# Side-chain swaps in a nanobody designed against a Sphingomonas response regulator

The target is a response regulator from Sphingomonas.

Target sequence: MHAQLSEAPVARIGISLVDGDATARRDRQLMLRAENFDVRSYATGAALIADPLARATACLVVDVDMPGLGGVELVQSLRVSGWRGTAILLRSVDVSDSVARDAERDGDTLLLKTMADRPLLEAIRAALKPRSSRSEAQL

Starting nanobody, numbered sequentially along the chain: EVQLVESGGGLVQAGGSLRLSCAASGSTISTNVVGWYRQAPGKQRVVVASILSDGAIGYSNSVKGRFTISRDNAKNTVYLQMNSLKPEDTAVYYCWLYAPGNGEYWGQGTQVTVSS

Modelled complex:
């Protein structure tokens, strides 16, 4: 599955990624795998929510602007069903004040889709820190 | 192909009850993910309740203890029993269904109006 297993494996941290744009999804999947993450990717939020293994991951990278079940609705739906992870919400347009407030309250990060990969990687690594060390970091 | 038909909405006084129904055709609901979402005027559509593929049921905090989602596989229908209704429950309620291998579907919505 991974093309490069050049070192002894340590259990990779799982990330769930959903984006309807096949090219963007593939590019991010490859980038995240190069950073030693185990990536499960989905073309739709519906496909993600139907997979119990997606609910086992601690970090979800979500396109907010998906047709059908949108990214915000997806995260809310997972949380009402008991998901305790952190979402990184990728947007191409501004979100409402209530969406932004809820993201801050829940420890989720809002990022522009057009930003470089480093802010995304920083947000993912922050989301994966234990809760106590997370309070020391700026999100 | 897959169609969802919602019914049971209407006008009700605060404290009252309504039962919403969502009849599915073109796919069976027993193995699908199903949910109810609502959208109040000028607000984002938000989750109300869901049943996931492994049977897990979730409710938003605003409706816990008052609303119950269920399904009747023989009638291929999803229900939302809404008790102790409040004016803030006023919204268009949408049924949503995901059939793995087939796609996701939304109903047209049914209006619920709760007067004080």

All structures and binding effects described here are computed, not measured.

## Design 1

The binder receives methionine in place of Ser50, a CDR2 residue that hydrogen-bonds to target Ser81. Predicted affinity rises, and the swap is carried forward. Met50 lies against target Ile49, Ser77 and Val80, and burying this partly nonpolar helical surface probably outweighs the lost hydrogen bond.

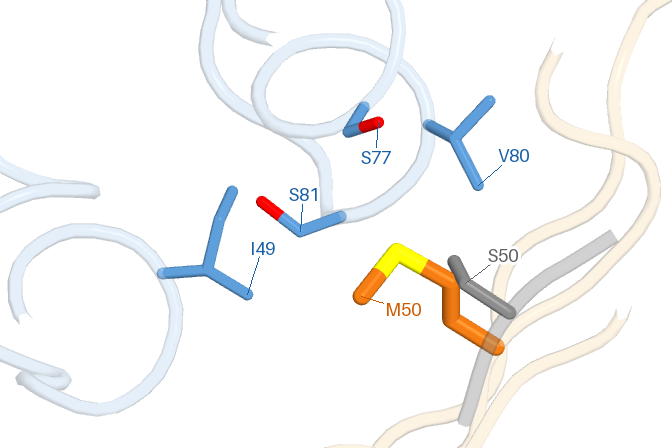
Methionine (orange) in place of Ser50 (gray), with target Ile49, Ser77, Val80 and Ser81 in blue. Only one of the repeated predictions is pictured each time, with dashes for its possible hydrogen bonds; a bond that most other predictions lack is treated as absent in the text.

## Design 2

In CDR3, histidine stands in place of Tyr98, whose ring covers target Ala46, Ala47 and Ala50. Predicted binding is about that of the best design so far, so tyrosine stays. His98 reaches Ala46 and Ala50 but not Ala47, suggesting that the last contact adds little.

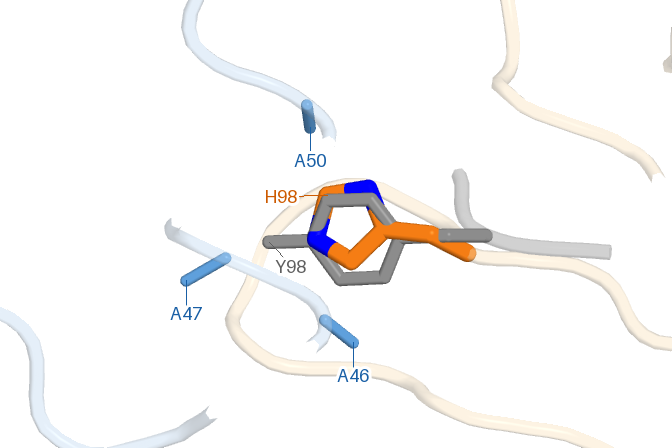
Histidine in place of Tyr98, with target Ala46, Ala47 and Ala50.

## Design 3

This design has phenylalanine in place of Trp96, a CDR3 residue touching target Ala46 and Leu69. The calculation has no clear preference, and tryptophan is retained. Phe96 keeps only the Leu69 contact, which binder Trp106 now shares. A smaller aromatic ring apparently suffices.

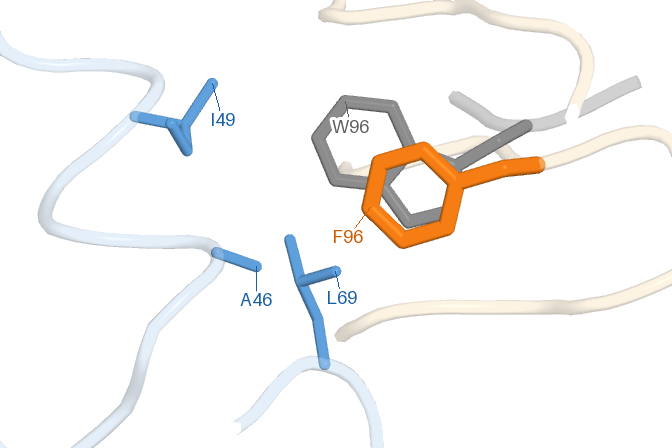
Phenylalanine in place of Trp96, with target Ala46, Ile49 and Leu69.

## Design 4

CDR2 takes valine in place of Leu52, which rests against target Arg55 and Ser81. Predicted affinity holds steady, and leucine remains. The shorter valine reaches only Ser81, so contact with Arg55 from this position seems dispensable.

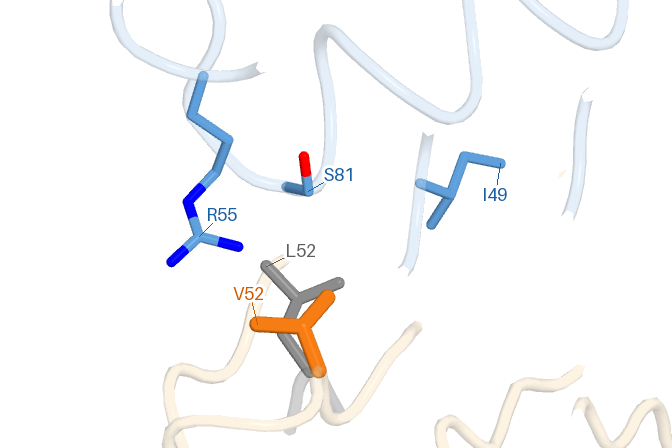
Valine in place of Leu52, with target Ile49, Arg55 and Ser81.

## Design 5

Methionine is tried in place of Leu52, again beside target Arg55 and Ser81. The result is an equivalent predicted binder and is not adopted. Met52 keeps both contacts and adds target Ile49, suggesting that the site accepts varied nonpolar shapes without rewarding extra reach.

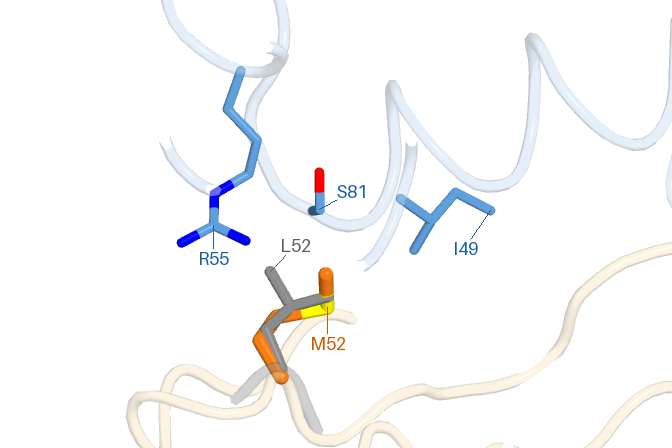
Methionine in place of Leu52, with target Ile49, Arg55 and Ser81.

## Design 6

Serine in place of Tyr98 removes the binder ring lying over target Ala46, Ala47 and Ala50. This design is predicted to bind more tightly and becomes the best design so far, carrying Met50 and Ser98.

Serine only grazes Ala46 and Ala50. Elsewhere, binder Val33 gains contact with target Ile49, and binder Arg45 and Glu104 with target Gly68, while binder Tyr37 parts from target Glu73. A ring, whether tyrosine or histidine, may crowd the alanine-rich helix, whereas a small residue lets its neighbours settle.

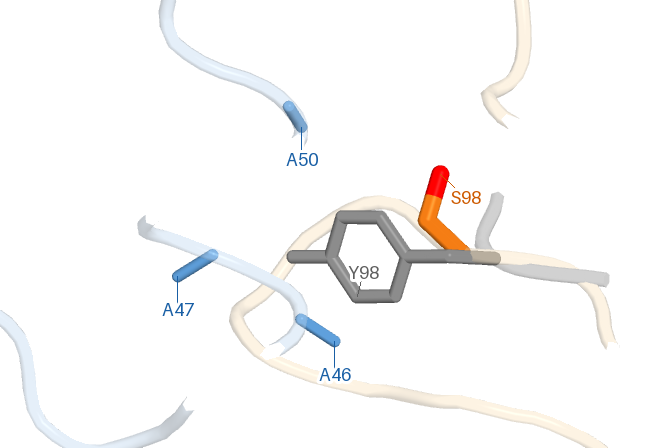
Serine in place of Tyr98, with target Ala46, Ala47 and Ala50.

## Design 7

The swap is glycine in place of Asn102, a CDR3 residue that touches target Ala47 and hydrogen-bonds through its backbone to target Thr44. It is expected neither to help nor to hurt, and is set aside. Gly102 loses the Ala47 contact but keeps the hydrogen bond, which needs no binder side chain.

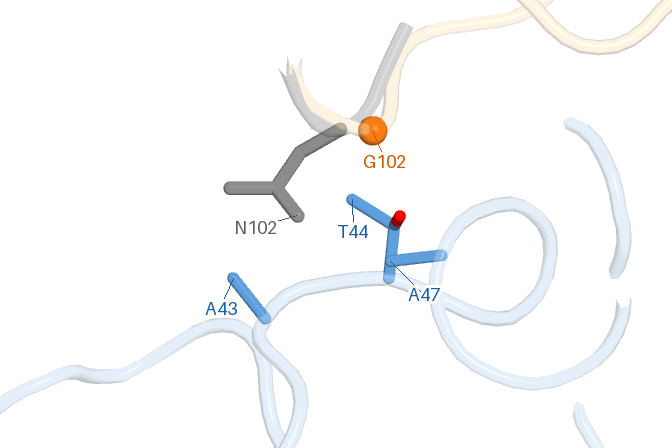
Glycine in place of Asn102, with target Ala43, Thr44 and Ala47.

## Design 8

CDR2 carries histidine in place of Tyr59, which only brushes target Val80. Predicted affinity is essentially unchanged, so tyrosine stays. Histidine is just as peripheral, which probably explains the indifference, although binder Met50 loses its contact with Val80.

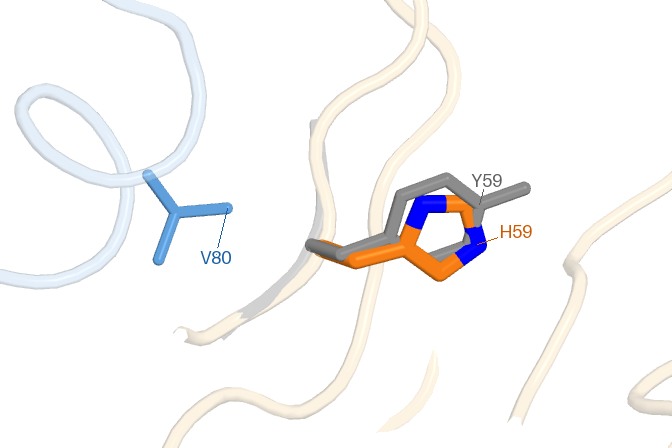
Histidine in place of Tyr59, with target Val80.

## Design 9

In CDR1, leucine goes in place of Val33, which sits against target Ile49 and Ala50. The design is a poorer predicted binder, and valine is kept. Leu33 holds Ile49 but loses Ala50 despite being larger. Compact valine plausibly fits this close approach to the helix better.

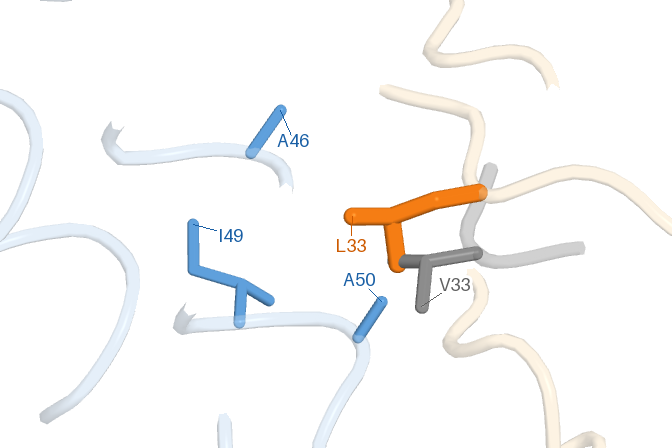
Leucine in place of Val33, with target Ala46, Ile49 and Ala50.

## Design 10

CDR3 receives isoleucine in place of Glu104, which contacts target Ala46 and Gly68 and hydrogen-bonds to the backbone of target Leu69. Predicted affinity falls sharply, and the swap is dropped.

Ile104 touches Ala46 and Leu69 without the hydrogen bond, and binder Trp96 loses Ala46. New hydrogen bonds from binder Tyr37 and Val47 to target Glu73 and Gln76, respectively, do not compensate. The target loop's backbone probably needs a polar partner, a role that a hydrocarbon side chain cannot fill.

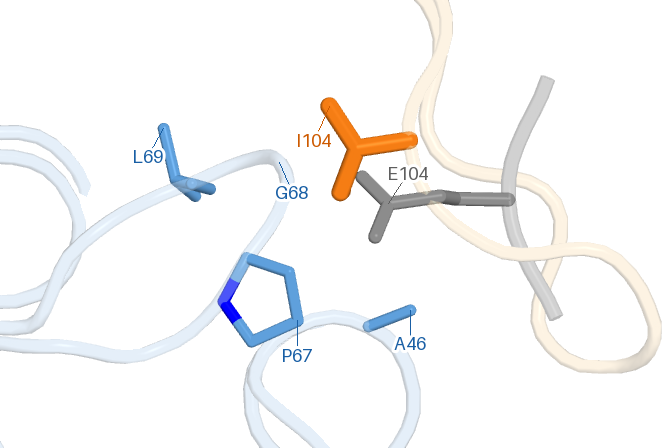
Isoleucine in place of Glu104, with target Ala46, Pro67, Gly68 and Leu69.

## Design 11

Here the binder has phenylalanine in place of Asn102, the residue meeting target Thr44 and Ala47. Computed binding stays level, and asparagine remains. Phe102 makes no stable target contact, but binder Ser98 gains a hydrogen bond to the backbone of target Ala46, which may offset the loss.

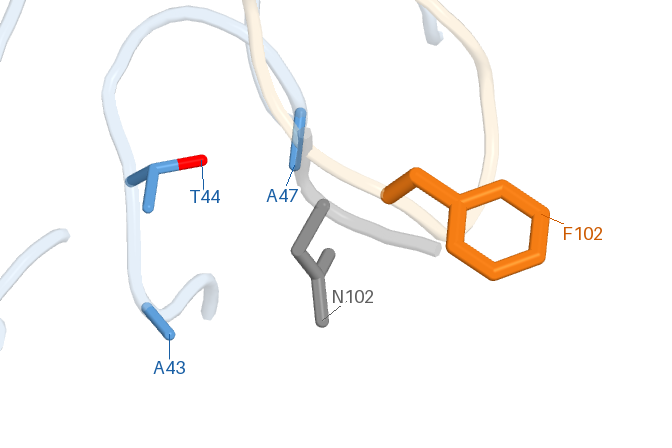
Phenylalanine in place of Asn102, with target Ala43, Thr44 and Ala47.

## Design 12

Glycine in place of Ser98 deletes a binder side chain that skims target Ala46 and Ala50. Predicted affinity is comparable to that of the best design so far, which keeps serine. Gly98 makes only faint contact with Ala46, supporting the inference that small size matters here more than the hydroxyl.

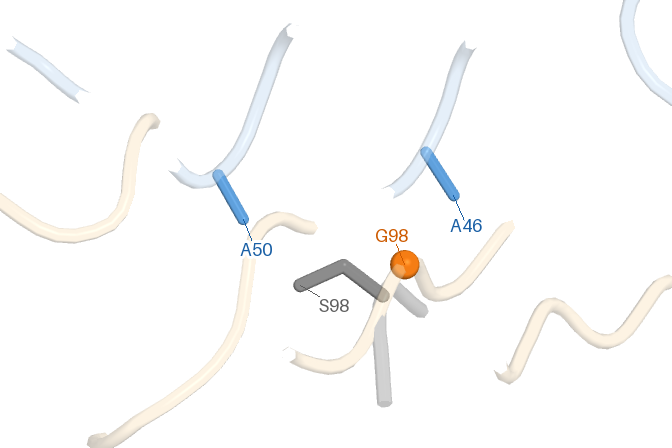
Glycine in place of Ser98, with target Ala46 and Ala50.

## Design 13

The binder takes methionine in place of Trp96, whose rings span target Ala46 and Leu69. It is predicted to bind more weakly, so tryptophan stays. Met96 scarcely reaches Leu69, and binder Arg45 loses its hydrogen bond to target Gly68 and its packing against target Glu73. A flexible chain probably cannot supply the broad, rigid face that tryptophan and phenylalanine share.

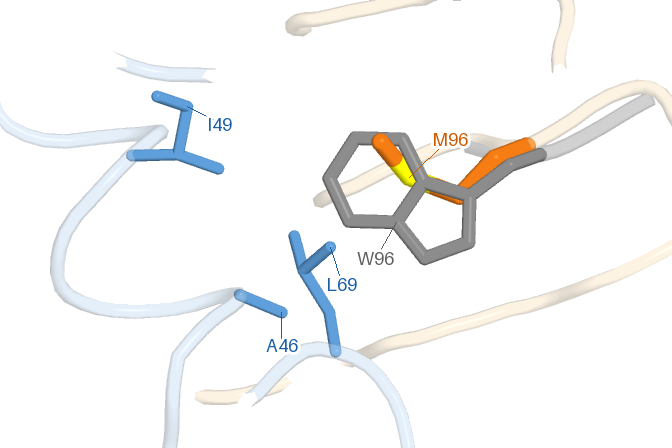
Methionine in place of Trp96, with target Ala46, Ile49 and Leu69.

## Design 14

Alanine in place of Gly103 adds a methyl group where CDR3 lightly touches target Ala46. The swap is neutral in the calculation and is not kept. The contact stays marginal, so the methyl apparently finds little to bury or collide with.

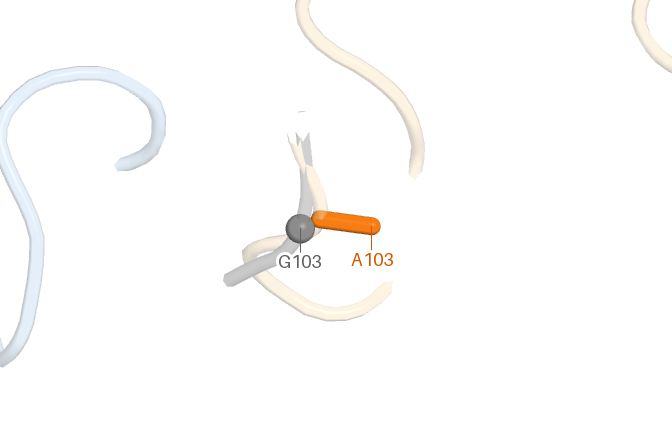
Alanine in place of binder Gly103.

## Design 15

Phenylalanine in place of Tyr59 removes a hydroxyl from a binder residue at the fringe of target Val80. Predicted binding is much the same, and tyrosine is retained. Phe59 remains peripheral, while binder Trp96 gains contact with target Ile49. As with histidine, position 59 seems to contribute little.

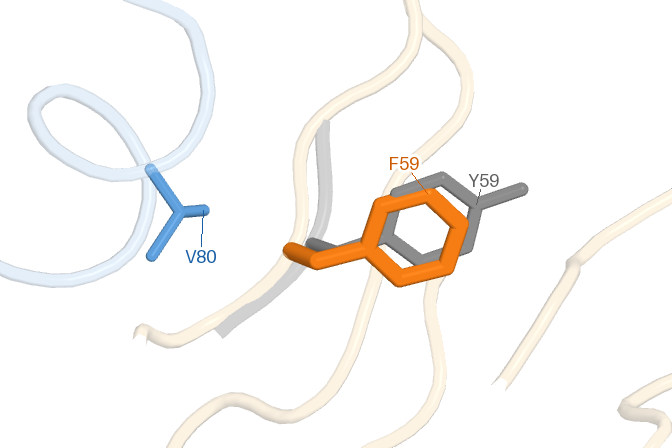
Phenylalanine in place of Tyr59, with target Val80.

## Design 16

This design puts isoleucine in place of Trp96, the binder's aromatic contact with target Ala46 and Leu69. The calculation strongly disfavors it, and it is discarded. No reliable bound arrangement emerges, so contacts cannot explain the result. The other swaps at this position suggest that a short, branched side chain substitutes poorly for a flat ring.

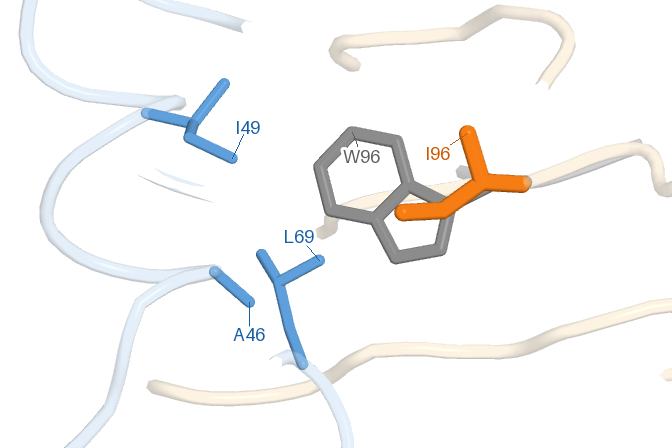
Isoleucine in place of Trp96, with target Ala46, Ile49 and Leu69.

## Design 17

CDR2 has aspartate in place of Leu52, which lies along target Arg55 and Ser81. This is a much poorer predicted binder, and leucine stays.

Asp52 forms a salt bridge with Arg55 but leaves Ser81, and binder Val33 loses target Ala50. Binder Asp54 already pairs with that arginine, so a second carboxylate may bring repulsion and a cost for shedding water that the tolerated valine and methionine avoid.

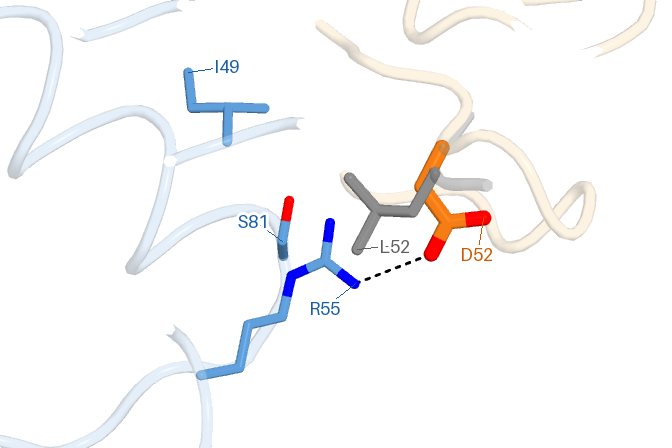
Aspartate in place of Leu52, with target Ile49, Arg55 and Ser81.

## Final design and target preferences

Design 6, with methionine in place of Ser50 and serine in place of Tyr98, is the best overall and a better predicted binder than the starting nanobody.

Final sequence: EVQLVESGGGLVQAGGSLRLSCAASGSTISTNVVGWYRQAPGKQRVVVAMILSDGAIGYSNSVKGRFTISRDNAKNTVYLQMNSLKPEDTAVYYCWLSAPGNGEYWGQGTQVTVSS

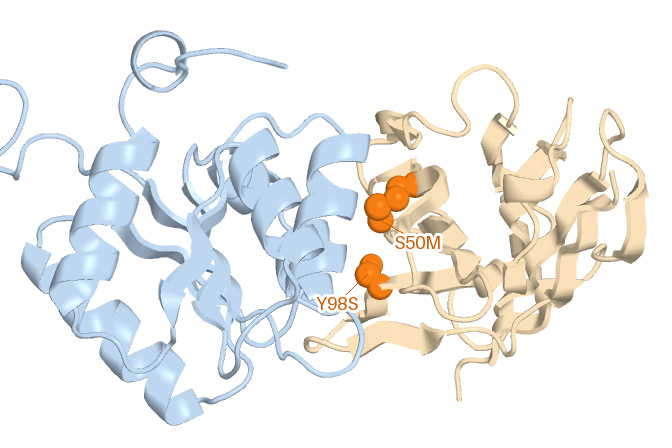
The final complex, with the target pale blue, the binder pale orange and its changed side chains, Met50 and Ser98, as orange spheres.

The predictions favor nonpolar binder residues against the target's helices: compact valine at 33, methionine at 50, and leucine, valine or methionine at 52. In CDR3 they favor an aromatic ring at 96 against target Leu69, a small residue at 98, and glutamate at 104 to hydrogen-bond with the target loop's backbone. Binder positions 59, 102 and 103 tolerate the swaps tried.

Binder Asp54 and framework Arg45 form modelled salt bridges with target Arg55 and Glu73, respectively, and framework Tyr37, Val47 and Trp106 complete the interface, although none of these five is varied. The predictions disfavor leucine at 33, aspartate at 52, methionine or isoleucine at 96, a bulky ring at 98, and isoleucine at 104.